Redesigning an antibody against the C-deglycosylation enzyme beta subunit

Our target is the C-deglycosylation enzyme beta subunit from Micrococcales: MLASQIIEPGTLVATNDRVSVSVRMPWYRSLPLSSLTGIALSIDGVDVPRESITWKTTDGGSYLLDELAPRHDKWWFVLDSARIEGDLPDLPHGTEYEVHVHIGLHIPYLPVGEGFITIEEQDKKTMEMQMAL

Our starting antibody Fv, with heavy (HC) and light (LC) chains each numbered sequentially, is: VH: DVQLQESGPSLVKPSQTLSLTCSVTGDSKNSIYRSWIRKFPGNRLEYMGYVTLRGNTYYNPSLKSRISITRDTSKNQYYLDLNSVTTEDTATYYCANGGLDYWGQGTLVTVSA VL: DIVLTQSPATLSVTPGNSVSLSCRASQSVHFSLHWYQQKSHESPRLLIKYSKTLESGIPSRFSGSGSGTDFTLSINSVETEDFGMYFCQQSDSYPYTFGGGTKLEIK

All structures and effects here are computed, not measured, and come from comparing predicted interfaces.

We begin in CDR-L2, where LC T53->N is predicted to yield a tighter binder. Both threonine and asparagine hydrogen-bond to the target's Q122, so the contacts alone don't explain the gain, though the amide may meet glutamine at a better angle. This mutant becomes the running best.

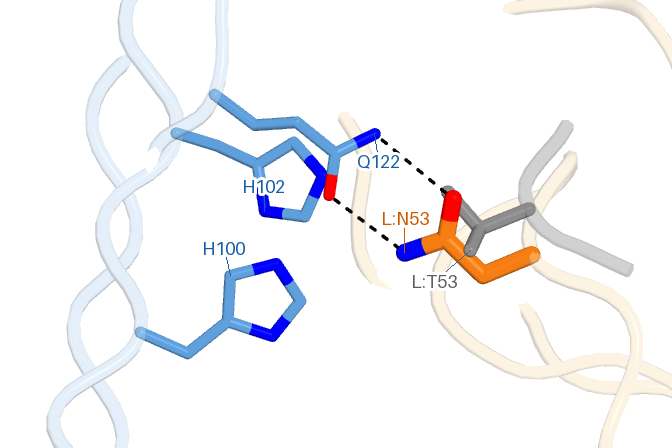
LC T53->N beside the target's H100, H102 and Q122, with the old side chain gray, the new one orange and target residues blue. Only one of the repeated predictions is pictured each time, with dashes for its possible hydrogen bonds; a bond that most other predictions lack is treated as absent in the text.

With HC T52->I, LC K49->P and LC Y96->D together, the complex is likely far looser than with the running best, and the model cannot place the antibody reliably. HC T52 had hydrogen-bonded to the target's D90, and framework residue LC K49 to the backbone of its G45. Neither replacement side chain can do that. LC Y96, in CDR-L3, grazed the target's D47, where another acid may be repelled. Any of these could be responsible, and we keep none.

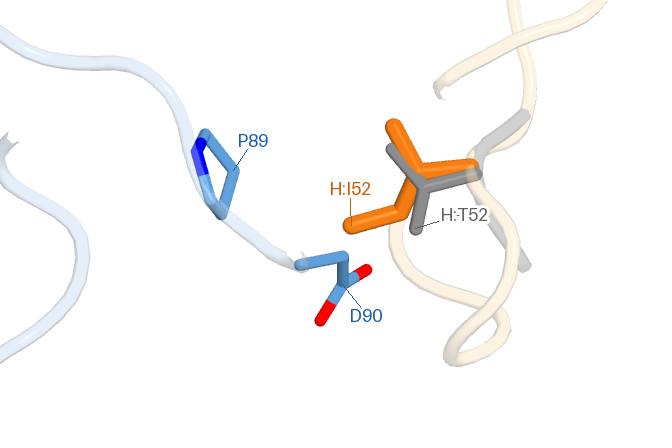
HC T52->I laid onto the earlier pose, near the target's P89 and D90.

One would expect the LC S32->E mutant to bind far more weakly, again with no dependable pose. This small CDR-L1 serine only brushes the target's A40 and D47. Glutamate probably brings too much bulk and a like charge next to D47, so serine stays.

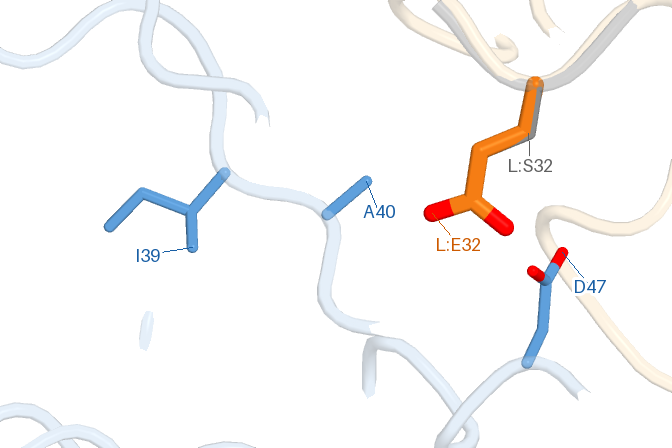
LC S32->E laid onto the earlier pose, near the target's I39, A40 and D47.

Where HC R54->K is made, in CDR-H2, predicted affinity climbs. Arginine formed a salt bridge with the target's D90. Lysine gives that up, but still rests against D90 and hydrogen-bonds to it through its own backbone. Perhaps the slimmer side chain lets the loop settle. We carry it forward in the running best.

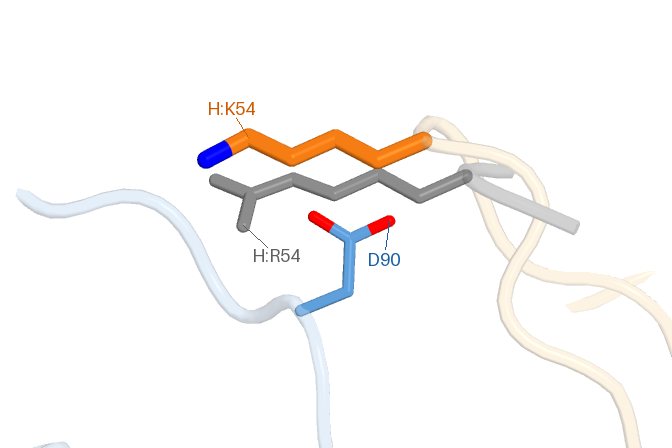
HC R54->K beside the target's D90.

The LC H30->E mutant shows poorer predicted binding, which may surprise you. In CDR-L1, histidine hydrogen-bonded to the target's R50. Glutamate makes a salt bridge there, touches G38 and bonds to the backbone of I39. However, LC D92 now pairs with R50 too, so the acids may crowd each other, and HC K54 loses its backbone bond. We keep histidine.

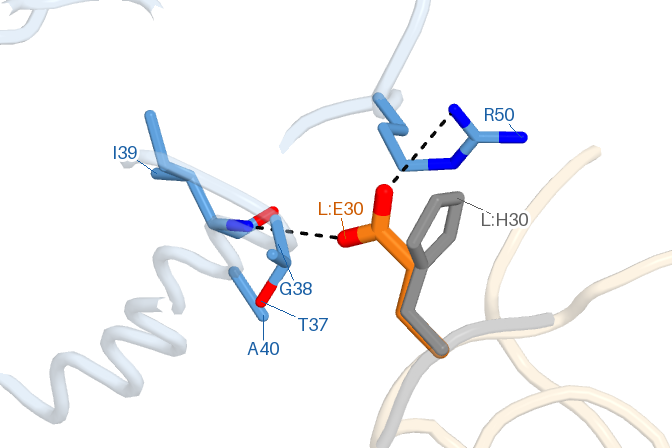
LC H30->E among the target's T37, G38, I39, A40 and R50.

Back in CDR-H2, HC N56->S yields a binder predicted to match the running best. Asparagine lay against the target's P89, whereas serine hydrogen-bonds to its D90. HC K54 meanwhile loses its backbone bond to D90, so the trade may simply be even. We leave it aside.

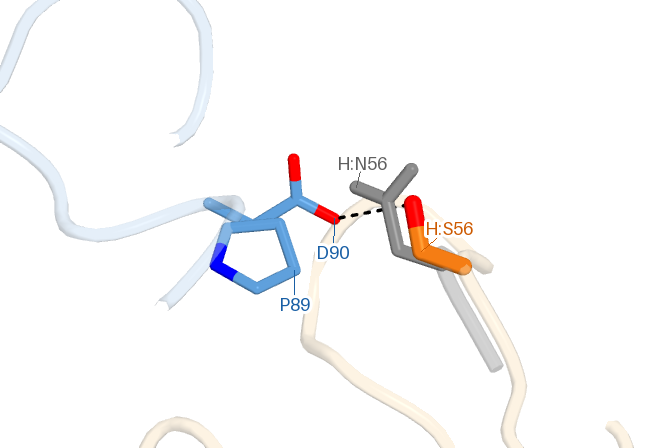
HC N56->S near the target's P89 and D90.

The complex bearing LC Y50->L is likely far looser. This CDR-L2 tyrosine hydrogen-bonds to the target's S42 and D47 and lies against its H100 and H102. Leucine, with neither ring nor hydroxyl, touches only A40 and H100, and contacts fall away in other loops too. Tyrosine looks like an anchor, and it stays.

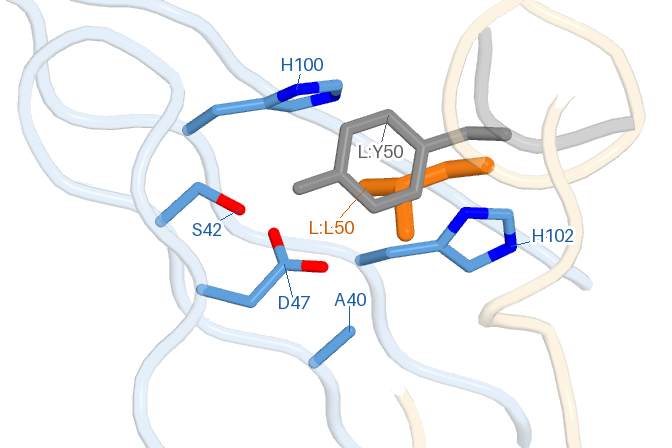
LC Y50->L among the target's A40, S42, D47, H100 and H102.

One would expect the mutant combining HC T52->S, LC H30->E and LC S32->V to bind about as tightly as the running best. Serine preserves threonine's hydrogen bond to the target's D90, glutamate again pairs with R50, and valine sits against D47. Since the glutamate alone was unfavorable, its companions apparently compensate, though we can't say which. The running best stands.

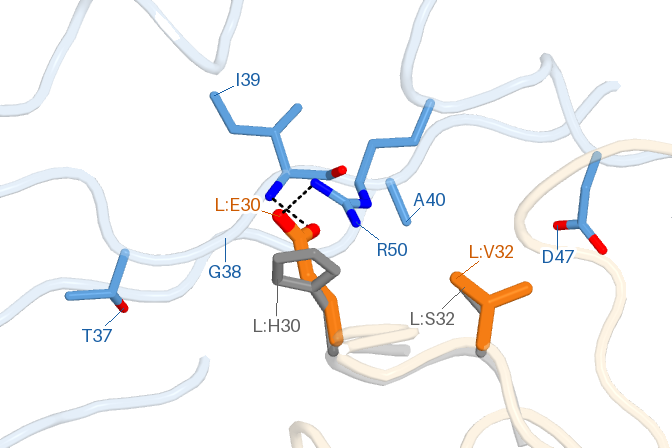
LC H30->E and LC S32->V near the target's T37, G38, I39, A40, D47 and R50.

Where LC N53->D is made, predicted affinity slips. Aspartate still touches the target's Q122, but the hydrogen bond is gone, as are LC D92's backbone bond and packing with R50. Threonine and asparagine can both donate a hydrogen bond and aspartate cannot, which suggests this position needs a donor. Asparagine stays.

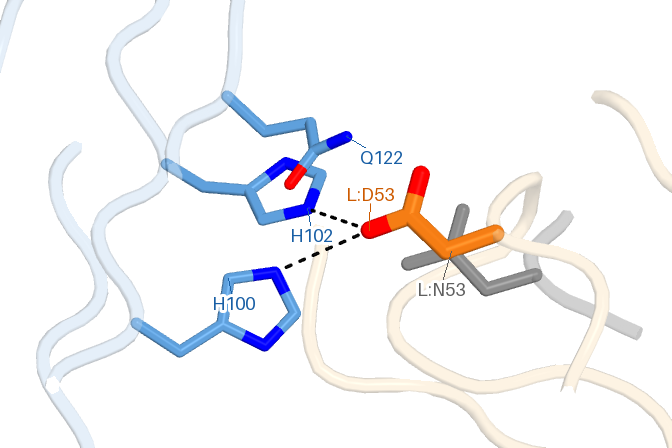
LC N53->D near the target's H100, H102 and Q122.

The LC Y94->R mutant, in CDR-L3, shows essentially unchanged predicted binding. Arginine leans on the target's P49 as tyrosine did, so a long side chain may serve as well as a ring. Elsewhere, HC I32 picks up the target's V46 while LC D92 loses its backbone bond to R50. We retain tyrosine.

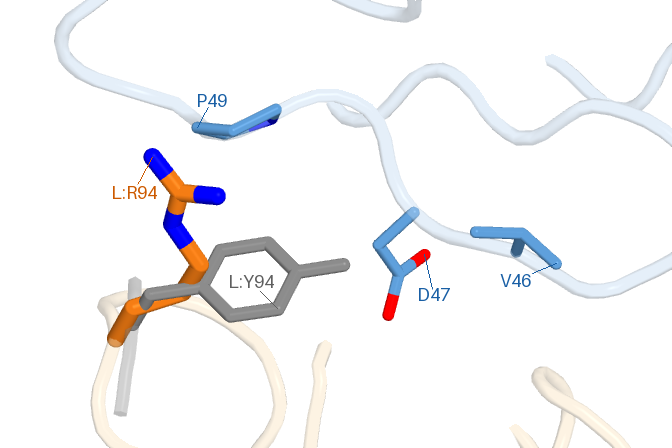
LC Y94->R near the target's V46, D47 and P49.

LC F31->Y, in CDR-L1, is predicted to yield a looser binder. Phenylalanine spreads across the target's strands at G38, H102, I103, G104 and E120. Tyrosine loses G38 and I103 and makes no new hydrogen bond, so its hydroxyl probably nudges the ring out of place. Phenylalanine stays.

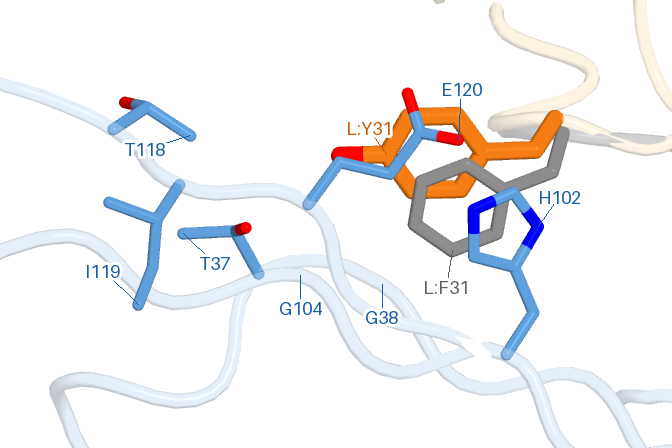
LC F31->Y among the target's T37, G38, H102, G104, T118, I119 and E120.

With LC H30->E, LC S32->V and LC D92->T, the complex is likely tighter than with the running best. Glutamate forms its salt bridge with the target's R50, and valine, like serine, only skims A40 and D47. Threonine, in CDR-L3, keeps aspartate's backbone-to-backbone bond with R50 but drops the charge. Plausibly, R50 does better with a single acidic partner, although no mutant tests the threonine alone. All three changes enter the running best.

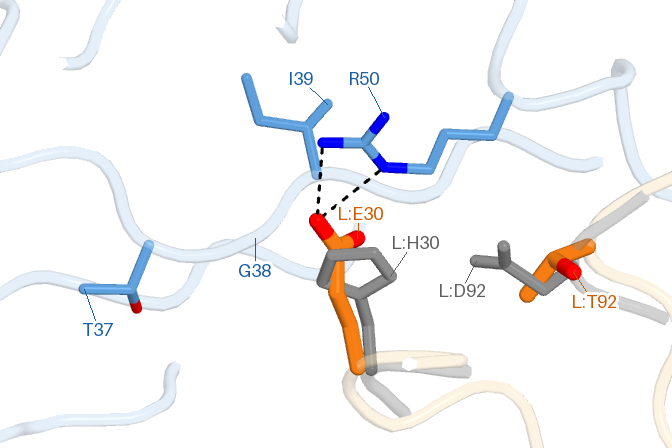
LC H30->E and LC D92->T near the target's T37, G38, I39 and R50.

One would expect the mutant with HC Y33->D, HC G98->A and LC E30->F to bind far more weakly, and no reliable pose emerges. HC Y33, in CDR-H1, had covered the target's V46 and L88 and bonded to the backbone of P89, a nonpolar patch ill suited to aspartate. Alanine adds bulk in CDR-H3 near V46, and phenylalanine cannot form the salt bridge with R50. We can't separate these effects, and we discard all three.

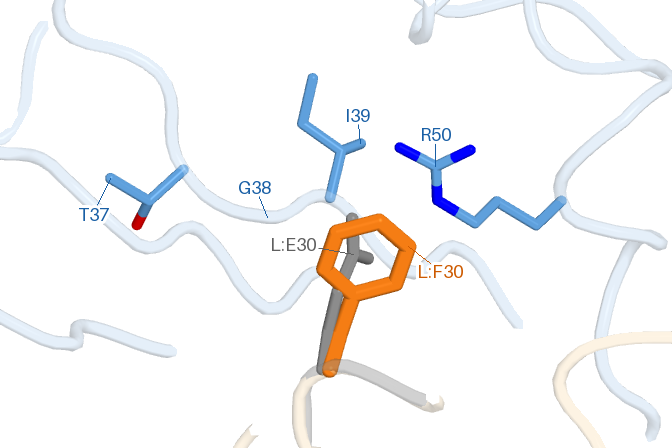
LC E30->F laid onto the earlier pose, near the target's T37, G38, I39 and R50.

Where HC Y33->E, HC G99->A and LC Y94->S are made, predicted affinity drops. Glutamate hardly reaches the target's V46 and L88 and loses tyrosine's bond to P89. Serine lets go of P49 and only grazes E51. Alanine, in CDR-H3, sits more firmly against G45 than glycine did, but presumably the lost packing outweighs that. None is kept.

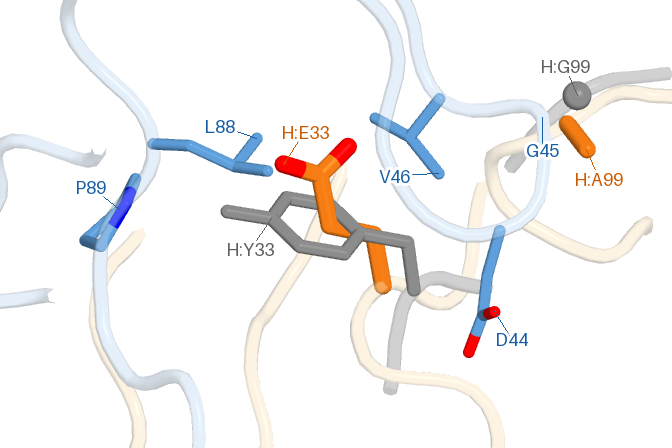
HC Y33->E and HC G99->A near the target's D44, G45, V46, L88 and P89.

The mutant with HC I32->L, HC G99->N and LC F31->I shows poorer predicted binding. Leucine, in CDR-H1, trades the target's P92 for V46 and L91, and asparagine meets G45. Isoleucine holds only H102 of phenylalanine's broad footprint, and LC K52 loses its salt bridge to the target's E120. The missing ring is a reasonable suspect, though unproven, and the running best stands.

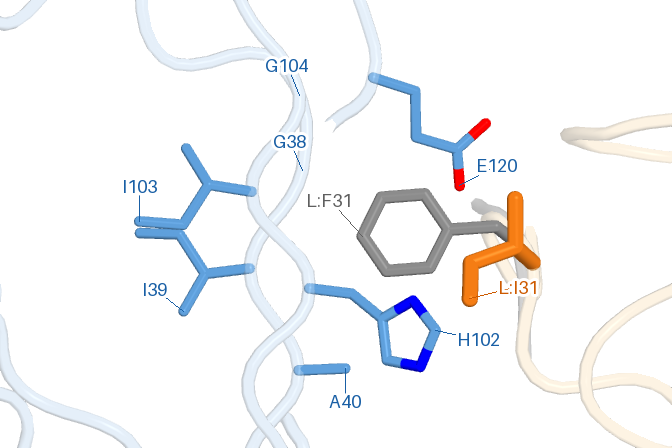
LC F31->I among the target's G38, I39, A40, H102, I103, G104 and E120.

LC S51->A yields a binder predicted to be equivalent to the running best. Although this position belongs to CDR-L2, neither side chain makes lasting contact with the target, which probably explains the indifference. We keep serine.

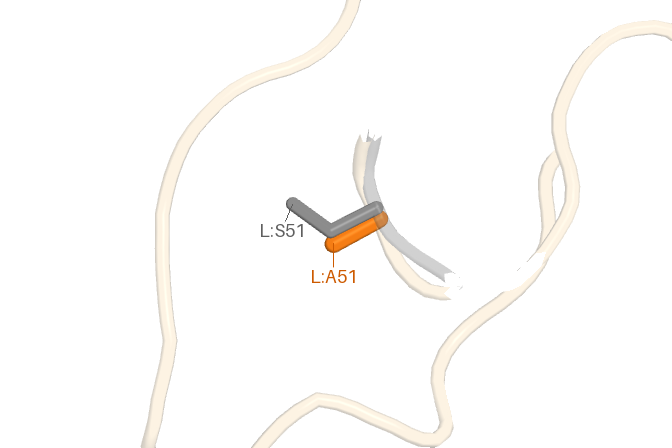
LC S51->A, with no target residue close enough to draw.

The complex bearing LC S91->N, in CDR-L3, is likely looser. Both residues touch and hydrogen-bond to the target's D47, so the contacts don't account for the loss. The larger amide may simply fit less comfortably, and serine stays.

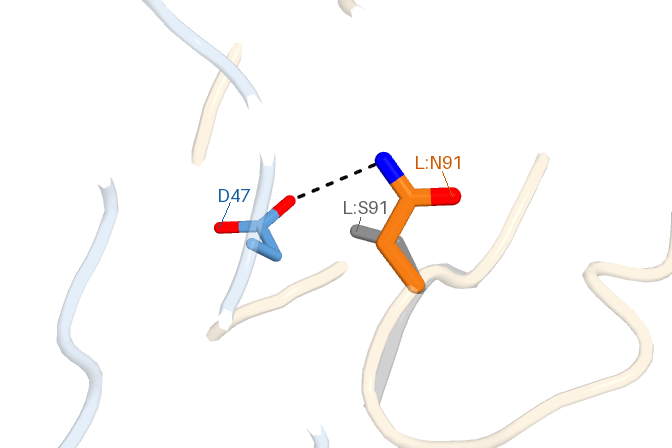
LC S91->N beside the target's D47.

Our overall best therefore carries HC R54->K, LC H30->E, LC S32->V, LC D92->T and LC T53->N. It has a confidently modelled interface and is predicted to bind far better than the starting antibody: VH: DVQLQESGPSLVKPSQTLSLTCSVTGDSKNSIYRSWIRKFPGNRLEYMGYVTLKGNTYYNPSLKSRISITRDTSKNQYYLDLNSVTTEDTATYYCANGGLDYWGQGTLVTVSA VL: DIVLTQSPATLSVTPGNSVSLSCRASQSVEFVLHWYQQKSHESPRLLIKYSKNLESGIPSRFSGSGSGTDFTLSINSVETEDFGMYFCQQSTSYPYTFGGGTKLEIK

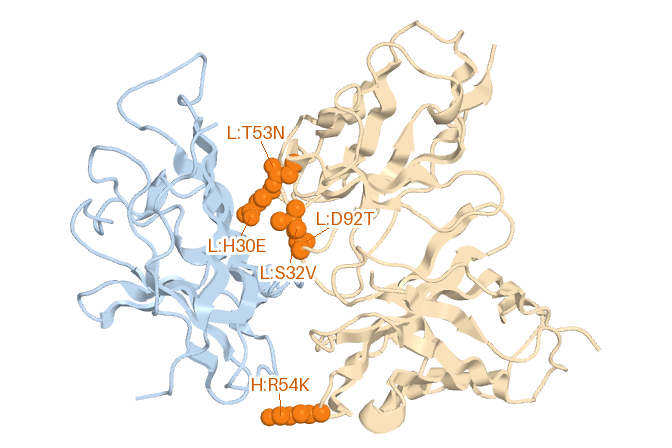
The final complex, with the target pale blue, the binder pale orange and the changed side chains as orange spheres.

So what does this target want? The predictions favor aromatic anchors: tyrosine at LC 50, bonding to the target's D47, and phenylalanine at LC 31, lying across its strands. They also support tyrosine at HC 33 over the target's V46 and L88, though that evidence comes from combined changes. Around the target's D90, they favor a small hydroxyl side chain at HC 52 and lysine at HC 54. Its Q122 is best met by asparagine at LC 53, its P49 by a large side chain at LC 94, and its R50 by glutamate at LC 30, accompanied by threonine at LC 92 and valine at LC 32.

Near the target's D47, the predictions favor staying small and uncharged, as with serine at LC 91. They argue against acids at LC 32 and LC 53, a hydroxyl on the LC 31 ring, and trading the aromatic anchors for smaller side chains. And they caution us against trusting an added salt bridge without looking at its neighbors.